Target, a DUF4911 domain-containing protein from a Deltaproteobacteria bacterium: MTKDPTSNKNHPPREIWVLCKVPREEIFYMRYNLEAYEGVGIPTTLPGREGLVKVITTEEQRKELEEILIAFADDISLEIIEWGAND

Starting binder, a nanobody: QVQLVESGGGLVQAGGSLRLSCAASGYISSIDLIGWFRQAPGKEREGVAAMSWNGDITLYADSVKGRFTISRDKGKNTVYLQMDSLKPEDTATYYCAAWERLGRFSYSLHWGQGTQVTVSS

Modelled complex:
């Protein structure tokens, strides 16, 4: 193991997530559109909760993803519930 | 406009298979996603499977992954749902649906009339 105690200054891309509520009939279209945006967000359905989608992204991509989700909310009943991180 | 006509429904025993067909006609040049929903009595309509018109993306509900396969016949505007290992819980009216893109995230959803699938135990 090689250690470098002075190399801890960088903050690697931190994984974050956003929880969205989306009508069941809109989920496939949301997933389809997000897959067209390589690397901006990975939608994950939540077991046992109808209409909840967690989108996994990074701190660097948060603003782009948020703009896309706001654009979705103009056209479908998408509600951003909360943002979070794996701490 | 867009017309969607489903066929292939019927009565089948648990563990059996059925293949549903959806013939799309009319103004289909703006369809970018096509697929299947189902609705059982007393339940909300739910998505089952969908695919992009060009075939690059396929989506499945978790409850049907590994058992159902969506596909499209090139040269015909027909989409298929192969349903294997059927369970009584799959009993529902199955609807073909097509998403017509109107803008960046704006669409119009078109529905067929539905075909009944009944899976006996």
């Amino acid at each position: 193991m090689t250690k470098d105690p002075t190399s801890n200054k960088n903050h690697p891309p931190r994984e974050i997530w956003v929880l969205c509520k989306v009508p069941r009939e809109e989920i496939f279209y949301m997933r389809y559109n997000l897959e067209a945006y390589e690397g901006v967000g990975i939608p994950t359905t939540l077991p046992g909760r109808e209409g909840l989608v967690k989108v996994i992204t990074t701190e660097e991509q948060r603003k782009e993803l948020e703009e896309i989700l706001i654009a979705f909310a103009d056209d479908i009943s998408l509600e951003i519930i909360e943002w979070g991180a794996n701490d | 406009q867009v017309q969607l006509v489903e066929s292939g429904g019927g009565l089948v025993q648990a563990g059996g298979s059925l293949r549903l067909s959806c013939a799309a006609s009319g103004y289909i040049s703006s369809i970018d996603l096509i697929g299947w929903f189902r609705q059982a009595p007393g339940k909300e309509r739910e998505g089952v499977a969908a695919m992009s018109w060009n075939g690059d993306i396929t989506l499945y509900a978790d409850s049907v992954k590994g058992r159902f396969t969506i596909s499209r016949d090139k040269g015909k505007n027909t989409v298929y749902l192969q349903m294997d290992s059927l369970k009584p819980e799959d009993t529902a009216t199955y609807y073909c649906a097509a998403w017509e893109r109107l803008g960046r995230f704006s669409y119009s959803l078109h529905w067929g009339q539905g075909t009944q699938v009944t899976v006996s135990s």

The site was a helical surface where the target's aromatic Phe28, Tyr29 and Tyr32 lay beside its acidic Glu25, Glu26 and Asp75. The nanobody met it with all three CDR loops and some framework. Numbering is sequential along each chain, without an antibody scheme. All structures and binding changes here were computed rather than measured.

## Trial 1: position 107

The first swap put lysine in place of Tyr107, a CDR3 residue that hydrogen-bonded to the target's Glu26 and rested against Tyr29 and Ile76. The variant was predicted to bind better and became the current lead. Lysine kept the Tyr29 contact and formed a salt bridge with Glu26, suggesting that positive charge suited this acidic edge.

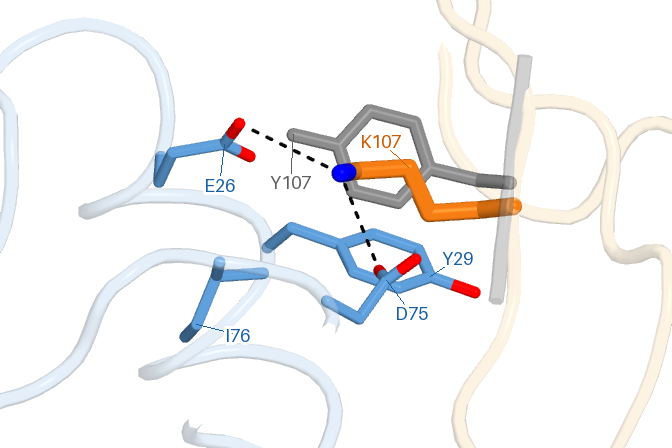
Lysine (orange) in place of Tyr107 (gray), with target Glu26, Tyr29, Asp75 and Ile76 (blue). The close-ups each come from a single predicted structure, whose polar contacts are dashed; some don't hold up in repeat predictions, and the text doesn't count them.

## Trial 2: position 105

Glutamate went in place of CDR3's Phe105, which lay against target Ala71 and Phe72. The predicted outcome was an improvement, and the swap was kept. Glutamate found no stable partner, so the benefit may have been indirect: binder Trp99 gained a hydrogen bond to target Glu26, and binder Arg101 a salt bridge to target Asp75.

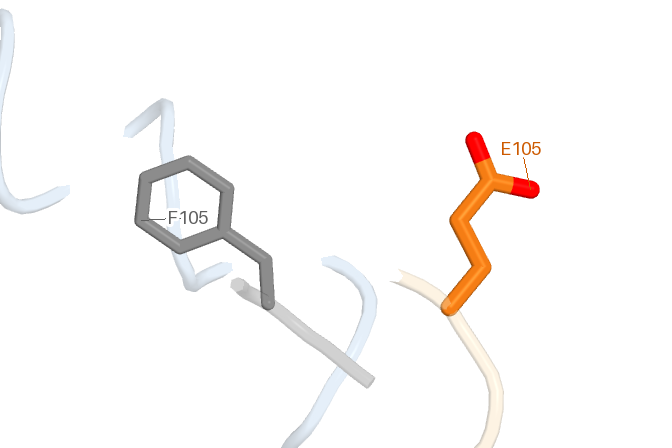
Glutamate in place of Phe105, with the old binder superposed on the new pose.

## Trial 3: position 99

Aspartate was tried in place of CDR3's Trp99, which hydrogen-bonded to target Glu26 and touched Phe28 and Tyr29. The swap severely impaired modelled binding, and the variant could not be placed reliably. Losing a large ring while adding negative charge near the target's glutamates was the likely cause.

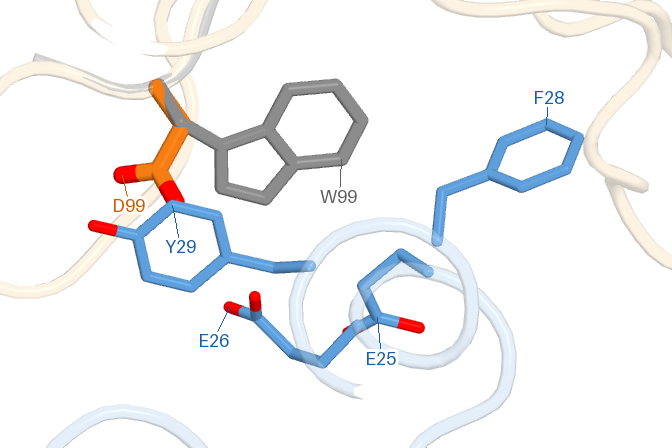
Aspartate in place of Trp99, superposed on the earlier pose, with target Glu25, Glu26, Phe28 and Tyr29.

## Trial 4: position 109

This trial put tyrosine in place of Leu109, a CDR3 residue resting on target Glu25. With it applied, predicted binding went down sharply. Tyrosine hydrogen-bonded to target Glu26 and the Glu25 backbone, but binder Trp99 and Lys107 lost their bonds to Glu26. The larger ring probably displaced more useful partners.

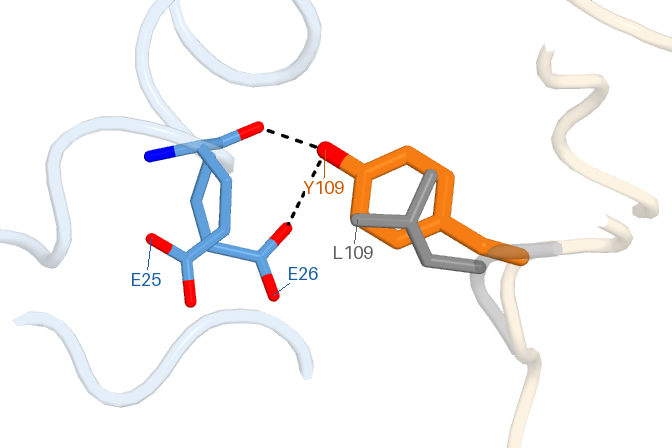
Tyrosine in place of Leu109, with target Glu25 and Glu26.

## Trial 5: positions 99, 105 and 108

CDR3 received tyrosine in place of Trp99, phenylalanine in place of Glu105 and alanine in place of Ser108. Only the tryptophan had steadily touched the target, at Glu26, Phe28 and Tyr29. Applied to the current lead, the set disfavored predicted binding. Phe105 regained target Ala71 and Phe72, but Tyr99 missed target Phe28, and binder Arg101 lost its salt bridge. No single swap could be blamed.

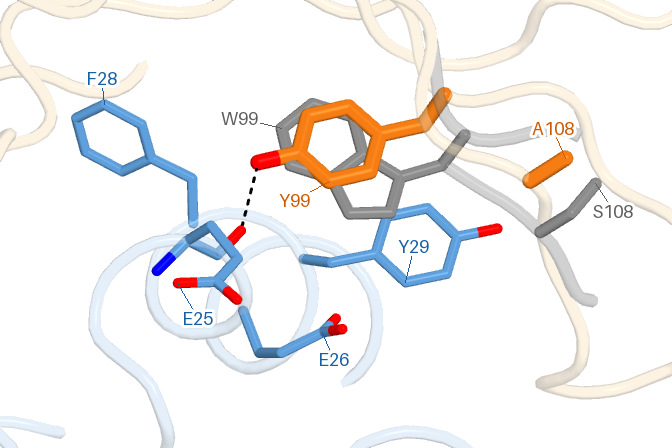
Tyrosine in place of Trp99 and alanine in place of Ser108, with target Glu25, Glu26, Phe28 and Tyr29.

## Trial 6: position 107

Asparagine went in place of Lys107, which paired with target Glu26, touched Tyr29 and hydrogen-bonded to the Asp75 backbone. The variant was predicted to bind worse. Asparagine only grazed Glu26 and Asp75, and binder Arg101 lost its salt bridge. In this lead, lysine's reach and charge apparently mattered.

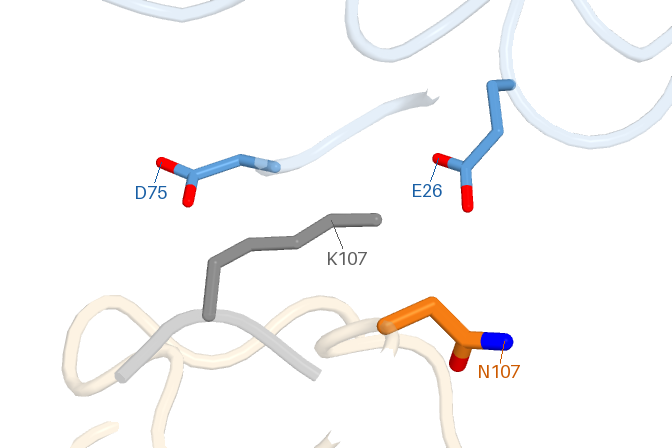
Asparagine in place of Lys107, with target Glu26 and Asp75 and the old binder superposed on the new pose.

## Trial 7: position 107

Tyrosine returned in place of Lys107, the salt-bridge partner of target Glu26. The computed outcome was a decline. Tyrosine touched target Tyr29 and Asp75 and hydrogen-bonded to Glu26, while binder Trp99 lost its own bond there. As in trial 1, the charged pairing seemed preferable to tyrosine's.

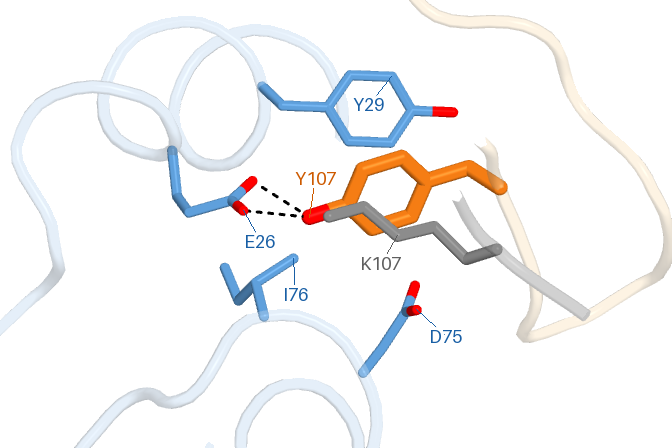
Tyrosine in place of Lys107, with target Glu26, Tyr29, Asp75 and Ile76.

## Trial 8: position 109

Isoleucine was tried in place of Leu109, which contacted target Glu25. The swap had essentially no effect on predicted binding and was not kept. Isoleucine touched both Glu25 and Glu26, and its similar size and nonpolar character probably made it tolerable.

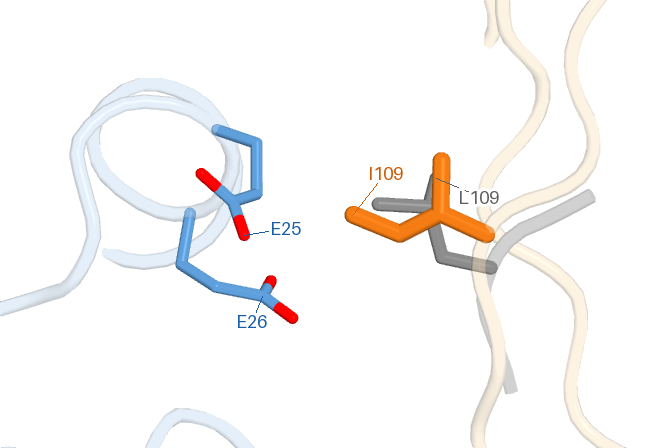
Isoleucine in place of Leu109, with target Glu25 and Glu26.

## Trial 9: position 33

Methionine went in place of CDR1's Leu33, which sat against target Phe28, Tyr29 and Tyr32. With this swap, modelled binding went down. Methionine touched the same rings, so the contacts did not explain the loss.

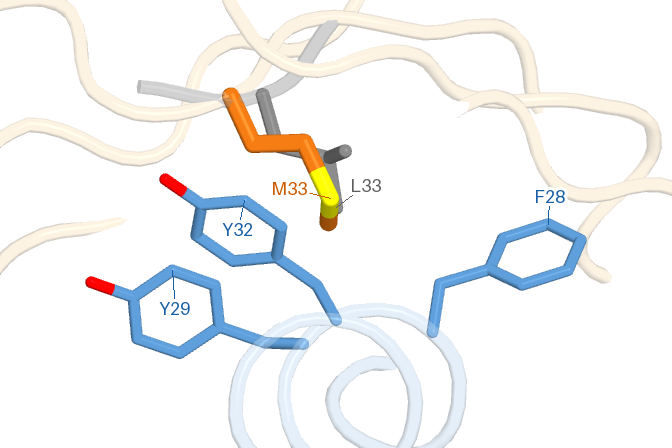
Methionine in place of Leu33, with target Phe28, Tyr29 and Tyr32.

## Trial 10: positions 33, 101 and 109

This trial combined isoleucine in place of Leu33, asparagine in place of CDR3's Arg101 and isoleucine in place of Leu109. The leucines had touched the target's aromatic cluster and Glu25, respectively, and the arginine had bonded to its Tyr29 and Asp75. The combination strongly disfavored predicted binding. Both isoleucines kept their partners, while Asn101 only brushed target Tyr29. Since Ile109 alone was neutral, suspicion fell on the other swaps.

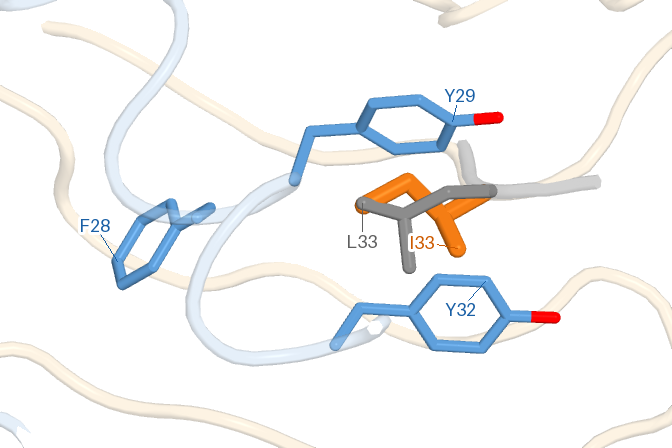
Isoleucine in place of Leu33, with target Phe28, Tyr29 and Tyr32.

## Trial 11: position 101

Lysine went in place of Arg101, which hydrogen-bonded to target Tyr29 and paired with Asp75. The variant was predicted to bind about as well, and the current lead stood. Lysine lost both bonds and scarcely reached Tyr29. Perhaps a long, positive side chain sufficed, or a new hydrogen bond from binder Asp32 to target Tyr32 compensated.

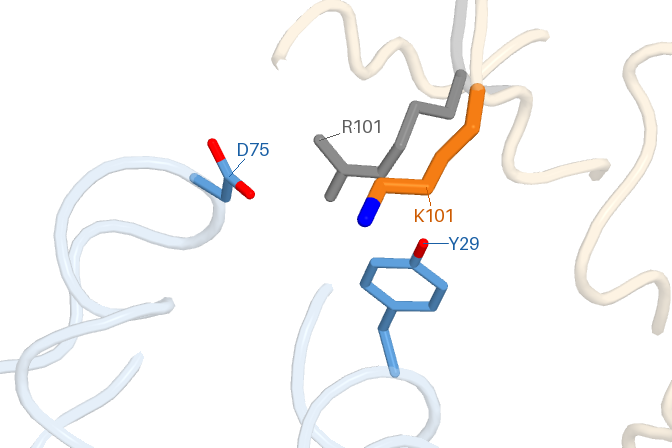
Lysine in place of Arg101, with target Tyr29 and Asp75.

## Trial 12: positions 58, 105 and 107

The binder received lysine in place of CDR2's Thr58, phenylalanine in place of Glu105 and asparagine in place of Lys107. Only Lys107 had steadily engaged the target, at Glu26, Tyr29 and Asp75. The predicted outcome was an improvement, and all three swaps entered the current lead.

Phe105 settled against target Asn33, Ile68, Ala71, Phe72 and Asp75, and Asn107 hydrogen-bonded to target Glu26. Lys58 made no lasting contact. Binder Arg101 and Arg104 gained hydrogen bonds to target Asn33 and Tyr37, respectively. Phe105 and Asn107 had each fared worse separately, so they may have suited one another, though a role for Lys58 could not be excluded.

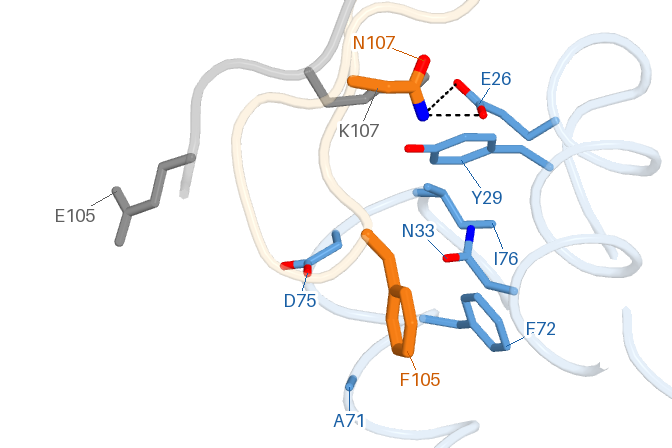
Phenylalanine in place of Glu105 and asparagine in place of Lys107, with target Glu26, Tyr29, Asn33, Ala71, Phe72 and Asp75 and the old binder superposed on the new pose.

## Trial 13: positions 33, 101 and 105

Glycine went in place of Leu33, histidine in place of Arg101 and serine in place of Phe105. The old residues had met the target's aromatic cluster, Asn33 and the patch around Phe72. Together the swaps greatly impaired computed binding, leaving no reliable model of the complex. Removing so much nonpolar surface was a plausible cause.

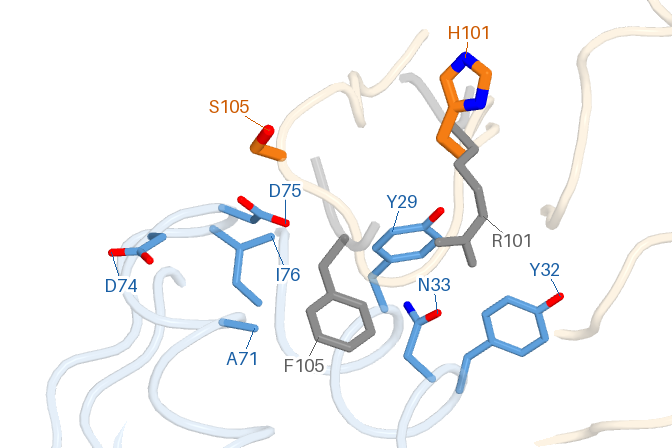
Serine in place of Phe105 and histidine in place of Arg101, superposed on the earlier pose, with target Tyr29, Tyr32, Asn33, Ala71 and Asp75.

## Trial 14: position 107

Lysine was tried in place of Asn107, which hydrogen-bonded to target Glu26 and touched Tyr29. Predicted binding went down steeply. Lysine formed salt bridges with target Glu26 and Asp75, but binder Trp99, Arg104 and Phe105 lost contacts with target Glu25, Ala71 and Asn33, respectively. The residue that helped earlier may have unsettled this arrangement of CDR3.

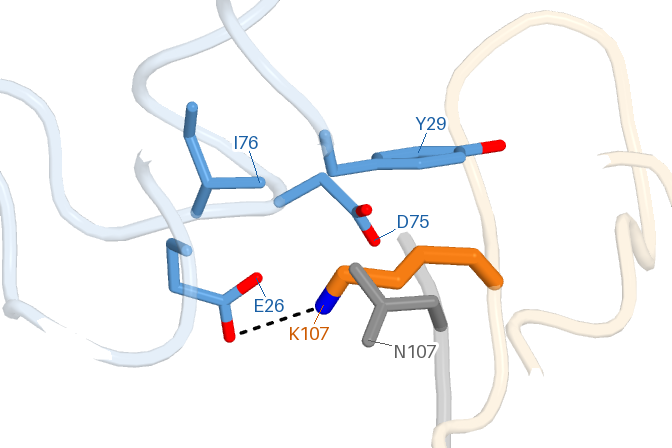
Lysine in place of Asn107, with target Glu26, Tyr29, Asp75 and Ile76.

## Trial 15: positions 99, 106 and 109

CDR3 took tyrosine in place of Trp99, threonine in place of Ser106 and glutamate in place of Leu109. On the target, tryptophan had touched Glu25, Phe28 and Tyr29, serine Asp75, and leucine Glu25. The set heavily disfavored modelled binding. Tyr99 again missed target Phe28, Thr106 made only glancing contact, and Glu109 sat near target Glu26. Lost packing and charge repulsion probably both contributed.

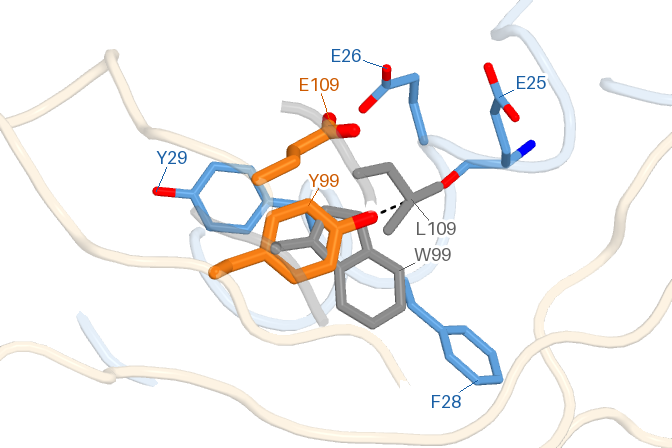
Tyrosine in place of Trp99 and glutamate in place of Leu109, with target Glu25, Glu26, Phe28 and Tyr29.

## Trial 16: positions 59, 101 and 104

Phenylalanine went in place of CDR2's Leu59, tyrosine in place of Arg101 and lysine in place of CDR3's Arg104. Their target partners had been Phe28, Arg31 and Tyr32 for Leu59; Tyr29 and Asn33 for Arg101; and Tyr37, Glu67 and Ala71 for Arg104. The variant was predicted to bind far worse. Phe59 kept its neighbors, but Tyr101 lost the hydrogen bonds and Lys104 lacked the salt bridge to target Glu67. These polar losses were a possible cause, though no swap was isolated.

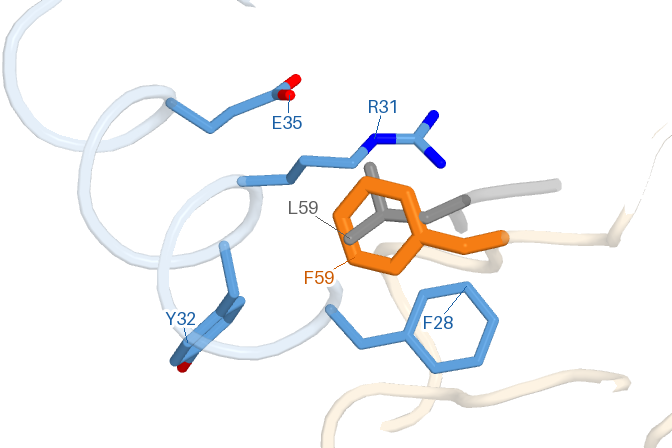
Phenylalanine in place of Leu59, with target Phe28, Arg31, Tyr32 and Glu35.

## The resulting design

The best design came from trial 12: QVQLVESGGGLVQAGGSLRLSCAASGYISSIDLIGWFRQAPGKEREGVAAMSWNGDIKLYADSVKGRFTISRDKGKNTVYLQMDSLKPEDTATYYCAAWERLGRFSNSLHWGQGTQVTVSS

It differed from the start only by lysine in place of Thr58 and asparagine in place of Tyr107. It was predicted to bind far better, with a confidently modelled interface.

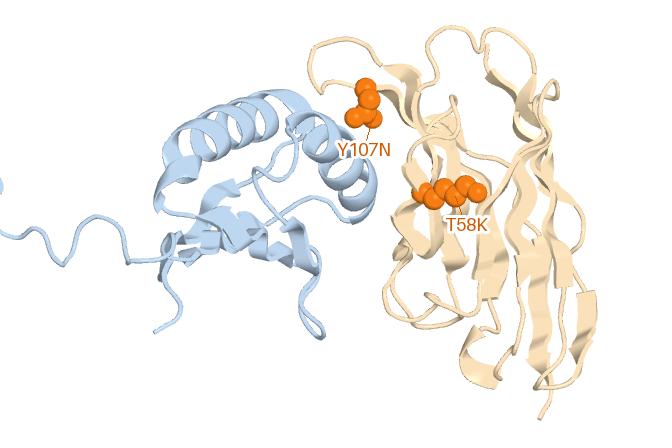
The final complex, with the target pale blue, the binder pale orange and the side chains that differ from the start as orange spheres.

## What the predictions favored

The predictions favored covering the target's Phe28, Tyr29 and Tyr32 with nonpolar side chains: tryptophan at binder position 99 and leucine at 33, supported by Leu59. They also favored a long, positive residue at 101, and leucine or isoleucine at 109 against target Glu25.

Binder positions 105 and 107 appeared best chosen together. With Glu105, lysine was preferred at 107. The best design, which also carried Lys58, instead had Phe105 on the target's Ile68, Ala71 and Phe72, Asn107 bonded to target Glu26, and Arg104 reaching target Tyr37 and Glu67.

Designs fared worse with smaller residues at 99, tyrosine at 109, or acidic side chains near the target's Glu25 and Glu26. Extra hydrogen bonds and salt bridges were no guarantee of better predicted binding when neighboring CDR3 residues lost their contacts.